# Designing a Nanobody Against a HicB Antitoxin

The target was a HicB family antitoxin from a type II toxin-antitoxin system of Lactobacillaceae, and the binder was a 120-residue nanobody.

Target sequence: MKQDIVTYPVILTEYNDELGHYYVVTSPNIKGLVTDGETITEALFNVKDAIATMLIGIKYPKVQDPRKWRLEKDQQTSWVTVNMTK

Starting nanobody: QVQLVESGGGLVQPGGSLRLSCAASGFPISKYIMSWVRQAPGEGFEWVSSILRRGRTFDGDSAKGRFTTSRDDAKNTLYLQMSNLQPEDTGVYYCATNKHFVFPDHGDSWGQGTQVTVSS

The two are predicted to dock like this:
């Protein structure tokens, strides 16, 4: 059985505004990737499903170096591993 | 059964405006991340914008400053207000959910799309 495991860097942004306190996950490496959660753990858990869904049927994007990304004050990076194996 | 139906496309001149609608049934859109995606002729799909469950919106580079995404939870409908349209915006526009955000060849994950044509 062939393993199909990919790892991508993401940006986690903390919000504390009129909509509450929550985290949003996006990535310059995967255009259109967006999900959220009430905690960092939940947001990162949710992003695995989002990545898997977005990569179905396409050529996987080249993994970028997040050290080159310009982050805002409320942002941090994380690495997320997704098992695409069918 | 989940269904998404896009409408509101048409032919406009450069600089014009259109409002696209995506009527959803079978699920409440307020409980999912909803997105607009487009495909120009001969091109791949391009993410346009998304709206989170909490209502915050995120825009792709092509949409920033020109397009506004919103939703009406009571009508279960997603909207894309487009302004200052240019020929490069020509394409078929689709809406999708975070659980159905796949390319259209997967059937009922996306609607049929609505054609936007910007031509002088």
């Amino acid at each position: 059985m062939k393993q199909d495991i990919v790892t991508y860097p993401v940006i986690l942004t903390e919000y504390n505004d009129e909509l509450g306190h929550y985290y949003v996950v996006t990535s310059p490496n995967i255009k259109g990737l967006v999900t959220d959660g009430e905690t960092i753990t939940e947001a990162l858990f949710n992003v695995k499903d989002a990545i898997a869904t977005m990569l179905i049927g396409i050529k996987y994007p080249k993994v970028q170096d997040p050290r080159k990304w310009r982050l805002e004050k409320d942002q941090q990076t994380s690495w997320v591993t997704v098992n695409m194996t069918k | 059964q989940v269904q998404l139906v896009e409408s509101g496309g048409g032919l406009v001149q450069p600089g014009g405006s259109l409002r696209l609608s995506c009527a959803a049934s079978g699920f409440p859109i307020s409980k999912y991340i909803m997105s607009w995606v487009r495909q120009a002729p001969g091109e791949g799909f391009e993410w346009v914008s998304s709206i989170l469950r909490r209502g915050r919106t995120f825009d792709g580079d092509s949409a920033k400053g020109r397009f506004t995404t919103s939703r009406d939870d009571a009508k279960n409908t997603l909207y894309l207000q487009m302004s200052n349209l240019q020929p490069e915006d020509t394409g078929v526009y689709y809406c999708a959910t975070n659980k159905h955000f796949v390319f259209p060849d997967h059937g009922d994950s996306w609607g049929q799309g609505t054609q936007v044509t910007v031509s002088s």

Numbering runs sequentially along each chain, without an antibody scheme. The target's site spanned strands (Y15, Y22, V24, T26, T35, D36), loops (D17, L19, K31, G32, V34) and helices (D49, T53), placing hydrophobic patches beside several acidic groups. All structures and outcomes here were computed predictions, not measurements.

Each step mutated the parent sequence, meaning the best nanobody up to that point, and was compared with it.

## Step 1: R53Y/F101L

The predicted binding call for R53Y/F101L was a large loss. In the parent, R53 of CDR2 formed a salt bridge with the target's D36, while F101 of CDR3 had no stable partner. The variant could not be placed reliably on the target. Tyrosine lacks arginine's positive charge, which suggested a cause, although the two mutations were not separated.

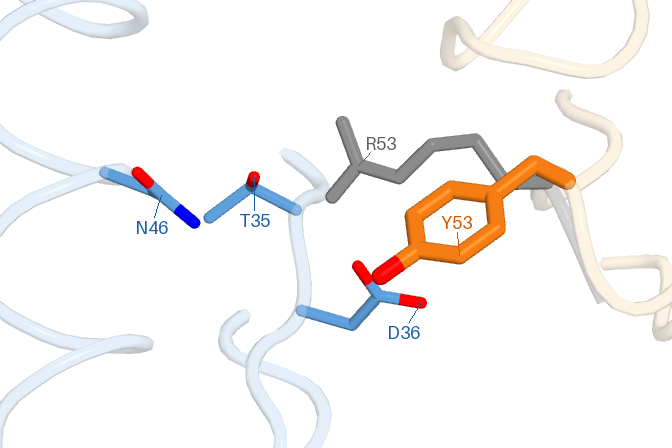
R53Y near the target's T35, D36 and N46, with the old side chain gray, the new one orange and target residues blue. Only one of the repeated predictions is pictured each time, with dashes for its possible hydrogen bonds; some don't hold up in repeat predictions, and the text doesn't count them.

## Step 2: R53Y/F101H

Swapping in R53Y/F101H gave a much weaker predicted binder. The charge facing the target's D36 was again removed, and again no dependable pose emerged. Getting the same result with polar histidine or hydrophobic leucine at binder position 101 cast suspicion on the shared R53Y.

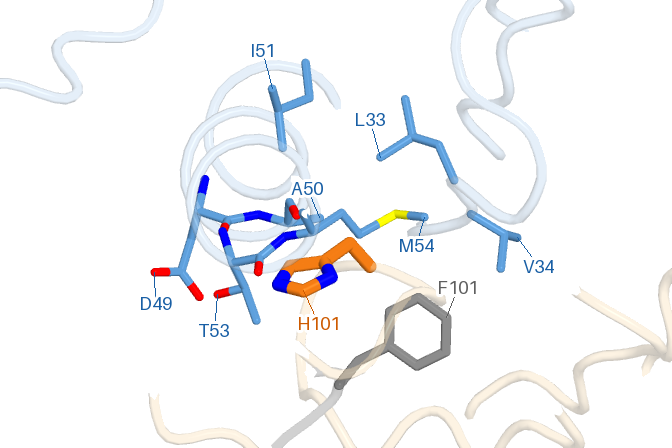
F101H, laid onto the parent's pose, near the target's V34, D49 and T53.

## Step 3: R54E

Under R54E, predicted binding was worse. This CDR2 arginine had lain against the target's L19 and Y22, hydrogen bonded to the L19 backbone and paired with E38. Glutamate left the pose uncertain, plausibly because it brought negative charge toward an acidic neighbor.

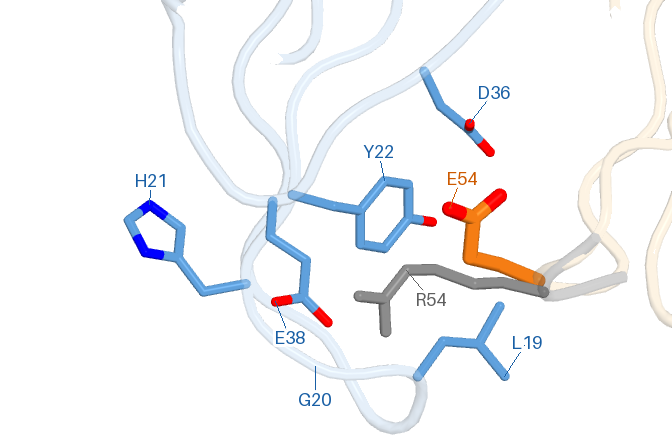
R54E beside the target's L19, Y22 and E38.

## Step 4: L52Y/F58M

The L52Y/F58M variant had sharply decreased predicted affinity. Both CDR2 residues had covered the target's V24 and V34, with F58 also reaching T26. No reliable pose was found. A bulkier tyrosine and a flexible methionine may have fitted this hydrophobic patch poorly, but either could have been responsible.

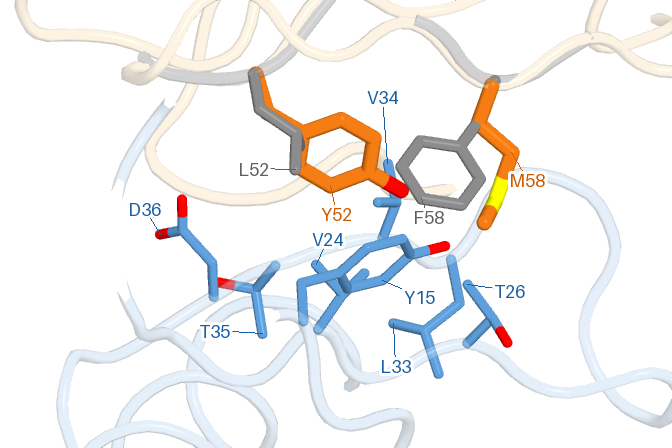
L52Y/F58M, laid onto the parent's pose, near the target's V24, T26 and V34.

## Step 5: S50V

For S50V, the predicted change in binding was essentially none. S50 of CDR2 had only grazed the target's G32 and V34, and valine made no lasting contact. The binder's H100 gained contacts with the target's T35 and D49, and F101 with G32, while I33 lost V34 and W47 lost G32. These exchanges apparently balanced, and the parent was retained.

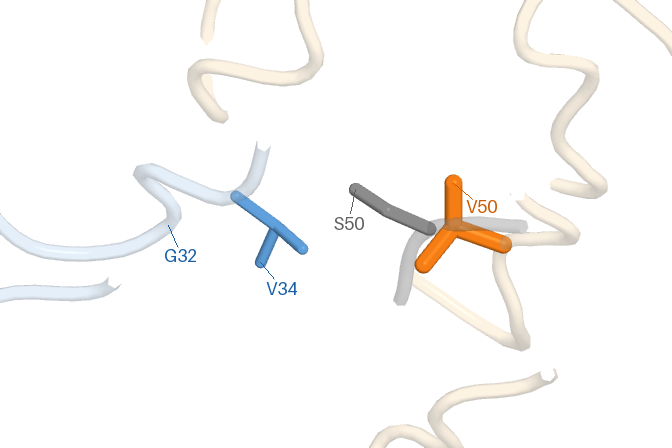
S50V beside the target's G32 and V34.

## Step 6: R54N/F101V

The predicted binding call for R54N/F101V was a gain, making it the new parent sequence. Of the arginine's contacts, the shorter, neutral N54 kept only packing against the target's L19. V101, like the phenylalanine before it, had no consistent partner. The binder's S50 settled against the target's V34, while L52 left V24 and V34. These contacts did not explain the gain, and neither mutation could be credited alone.

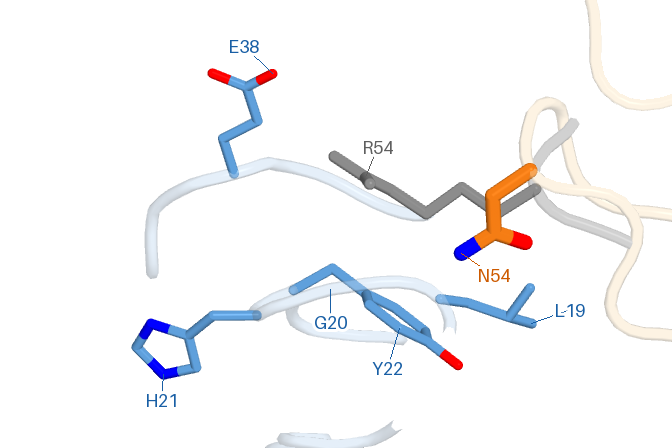
R54N near the target's L19, Y22 and E38.

## Step 7: R56L

Swapping in R56L produced a weaker predicted binder. R56 of CDR2 had rested on the target's Y15 and Y22 and formed a salt bridge with D17, whereas leucine merely brushed Y15. The pose shifted: the binder's W47 reached the target's K31, L52 regained V24, F58 traded V24 for T26, and S50 lost V34. The new packing apparently did not make up for the arginine's interactions.

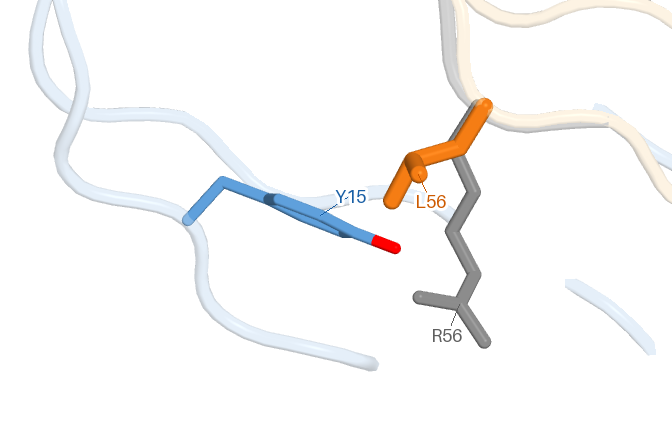
R56L beside the target's Y15, with the parent laid onto the new pose.

## Step 8: R53T/F58H

Under R53T/F58H, predicted binding was far worse, with no trustworthy pose. Threonine could not reproduce the salt bridge to the target's D36, and histidine put a polar ring where F58 had covered the target's Y15, V24 and V34. Either change could have hurt.

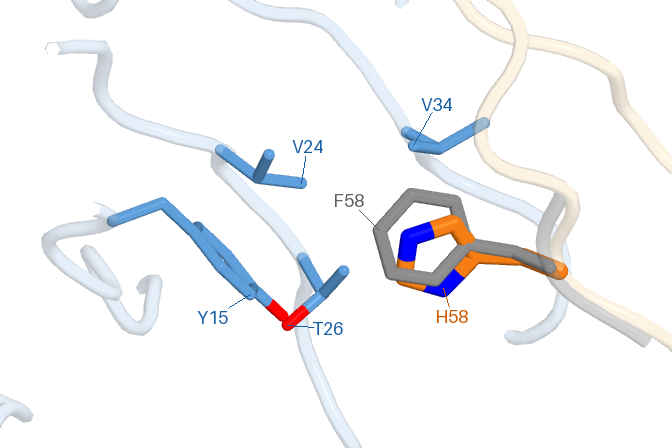
F58H near the target's Y15, V24, T26 and V34.

## Step 9: I33Y/R53K

The I33Y/R53K variant showed a large decrease in predicted affinity. In CDR1, Y33 kept isoleucine's packing against the target's T35 and added hydrogen bonds to T35 and D36. K53, however, held no stable contact, and the binder's S50 lost the target's V34. Lysine preserved the charge but not the D36 salt bridge, hinting that arginine's reach and broad guanidinium group mattered, though the tyrosine may have competed for D36.

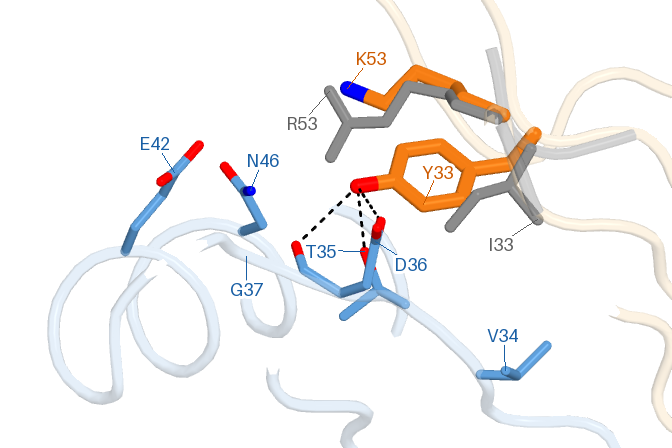
I33Y/R53K near the target's V34, T35 and D36.

## Step 10: R56M

For R56M, the predicted change in binding was a large decrease. Methionine still packed against the target's Y15 but gave up Y22 and the D17 salt bridge. The pose moved much as in step 7, and the binder's N54 also lost the target's L19. Like leucine, methionine supplied hydrophobic surface where a polar interaction seemed to be needed.

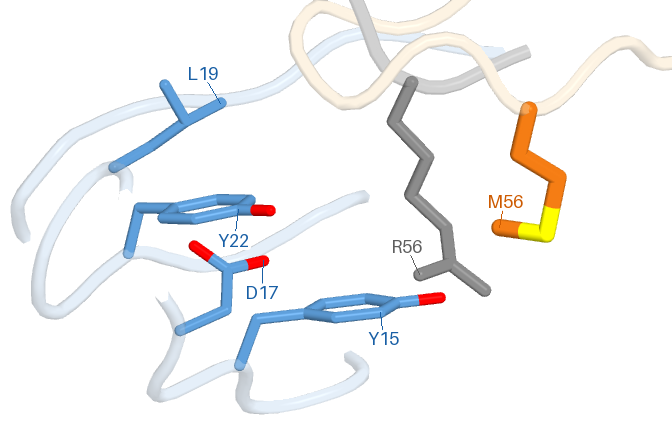
R56M near the target's Y15, D17, L19 and Y22.

## Step 11: R53F/N54Q

The predicted binding call for R53F/N54Q was a large loss. Phenylalanine offered neither a charge nor a hydrogen bond to the target's D36, and glutamine lengthened the side chain that had rested on the target's L19. With no credible pose, the two effects could not be untangled.

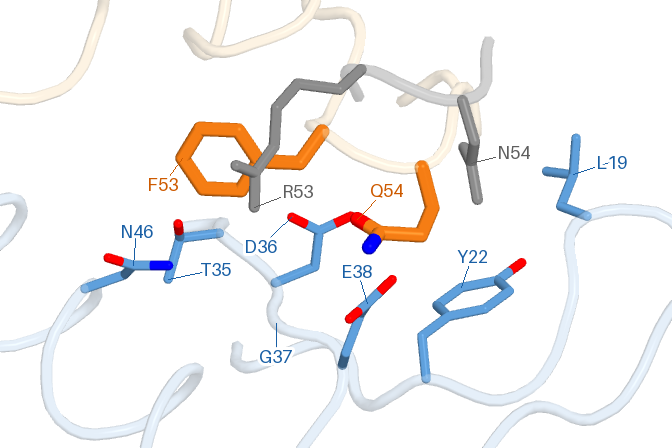
R53F/N54Q near the target's L19, Y22, D36 and E38.

## Step 12: F58L

Swapping in F58L left a weaker predicted binder. The phenylalanine ring had spanned the target's Y15, V24 and V34, while leucine reached only V34. In this parent, the smaller side chain probably left too much of the patch uncovered.

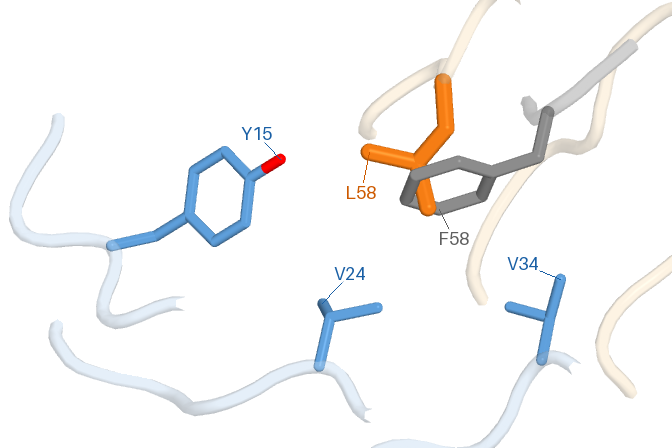
F58L beside the target's Y15, V24 and V34.

## Step 13: N54S/H100A

Under N54S/H100A, predicted binding was much worse. N54 had packed against the target's L19, and H100 of CDR3 had lightly touched the target's T53. Shortening both left no well-defined pose, a larger effect than those modest contacts could explain.

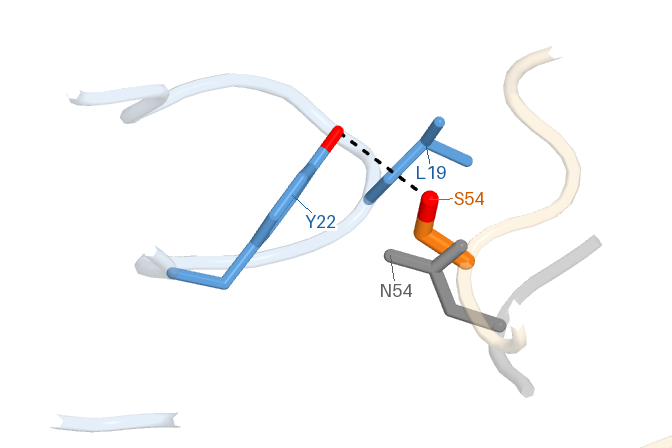
N54S near the target's L19 and Y22.

## Step 14: R53Y/N98S

The R53Y/N98S variant had greatly decreased predicted affinity. Here Y53 packed against the target's D36 and hydrogen bonded to it, but a neutral hydroxyl is usually a weaker partner for a carboxylate than arginine is. In CDR3, the shorter S98 lost asparagine's hydrogen bond to the backbone of the target's V34. Both changes plausibly contributed.

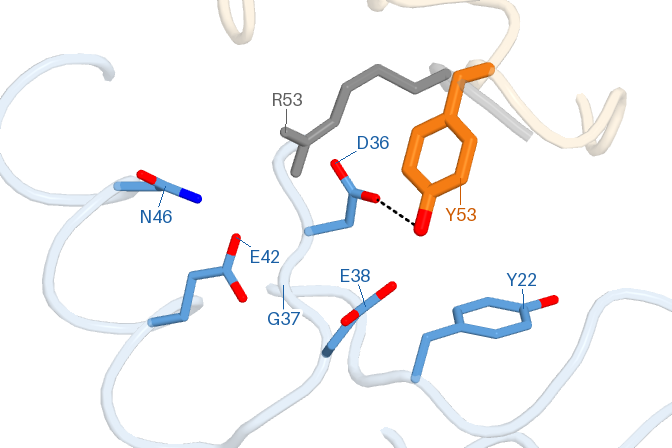
R53Y near the target's Y22, D36 and E38.

## Step 15: N54I

For N54I, the predicted change in binding was a large decrease. Isoleucine kept the contact with the target's L19 and added Y22, while the binder's S50 lost the target's V34. Extra packing was therefore no guarantee of improvement. A branched, nonpolar side chain may have suited this loop position less well than asparagine.

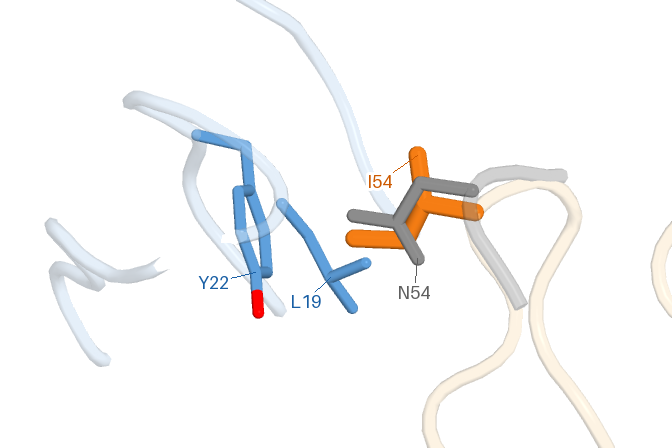
N54I beside the target's L19 and Y22.

## Step 16: R56E

The predicted binding call for R56E was a gain, and it became the parent sequence. Glutamate gave up arginine's contacts with the target's D17 and Y22, but packed against Y15 and hydrogen bonded to it. The pose shifted, bringing the binder's W47 onto the target's K31 and L52 onto Y15 and V24. Meanwhile, the binder's S50, N54 and F58 lost V34, L19 and V24, respectively.

Leucine and methionine had caused similar shifts without benefit. The hydrogen bond to Y15, which neither could form, probably helped make the new pose favorable.

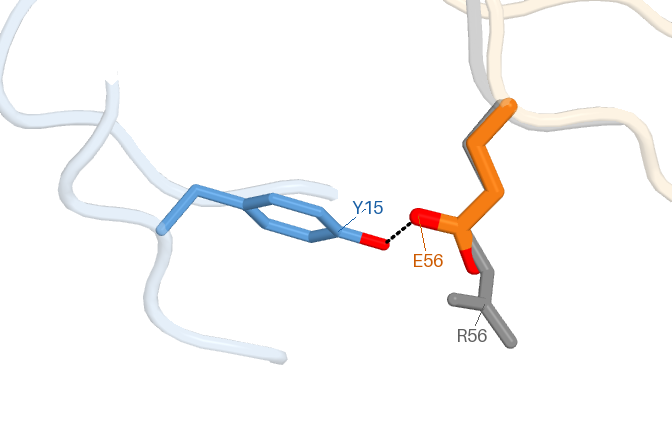
R56E beside the target's Y15, with the parent laid onto the new pose.

## Step 17: I29L/F58L

Swapping in I29L/F58L gave a stronger predicted binder, and both mutations were kept. Position 29 in CDR1 had no persistent target contact before or after. In the shifted pose, F58 had touched only the target's T26, and L58 packed against V34 instead. Unlike in step 12, the ring had little coverage to lose, which may explain the different outcome, although I29L could also have acted indirectly.

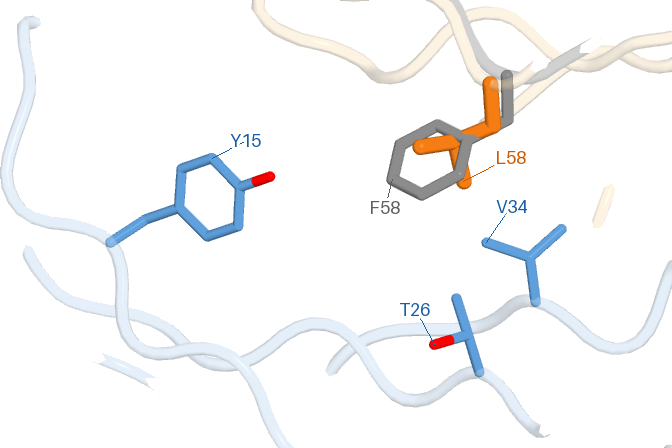
F58L near the target's Y15, T26 and V34.

## What the target wants from a binder

The best design carried I29L/R54N/R56E/F58L/F101V. It was predicted to bind far better than the start, with a confidently modelled interface.

Final nanobody: QVQLVESGGGLVQPGGSLRLSCAASGFPLSKYIMSWVRQAPGEGFEWVSSILRNGETLDGDSAKGRFTTSRDDAKNTLYLQMSNLQPEDTGVYYCATNKHVVFPDHGDSWGQGTQVTVSS

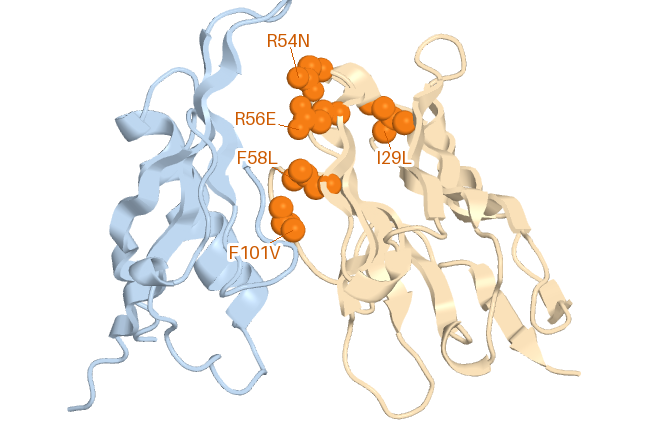
The final complex, with the target pale blue, the binder pale orange and side chains that differ from the start as orange spheres.

The predictions favored a hydrophobic center. The binder's L52 covered the target's Y15 and V24, L58 covered V34, and I33 lay against V34, T35 and D36. Framework W47 rested on the target's K31 and G32. The preferred size at position 58 appeared to depend on the surrounding sequence and pose.

Around this center, the models favored specific polar partners. The binder's R53 paired with the target's D36, and every variant replacing it fared far worse, though each carried a second mutation. Position 54 suited asparagine, which in the final model hydrogen bonded to the target's D17 and Y22. Position 56 suited glutamate, bonded to Y15. The binder's N98 and H100 hydrogen bonded to the target's T35 and D49, and framework D61 formed a salt bridge with K31.

The predictions argued against replacing R53, even with lysine, against glutamate or isoleucine at 54, and against leucine or methionine at 56. They favored keeping nonpolar side chains over the target's valines and well-placed polar groups around them.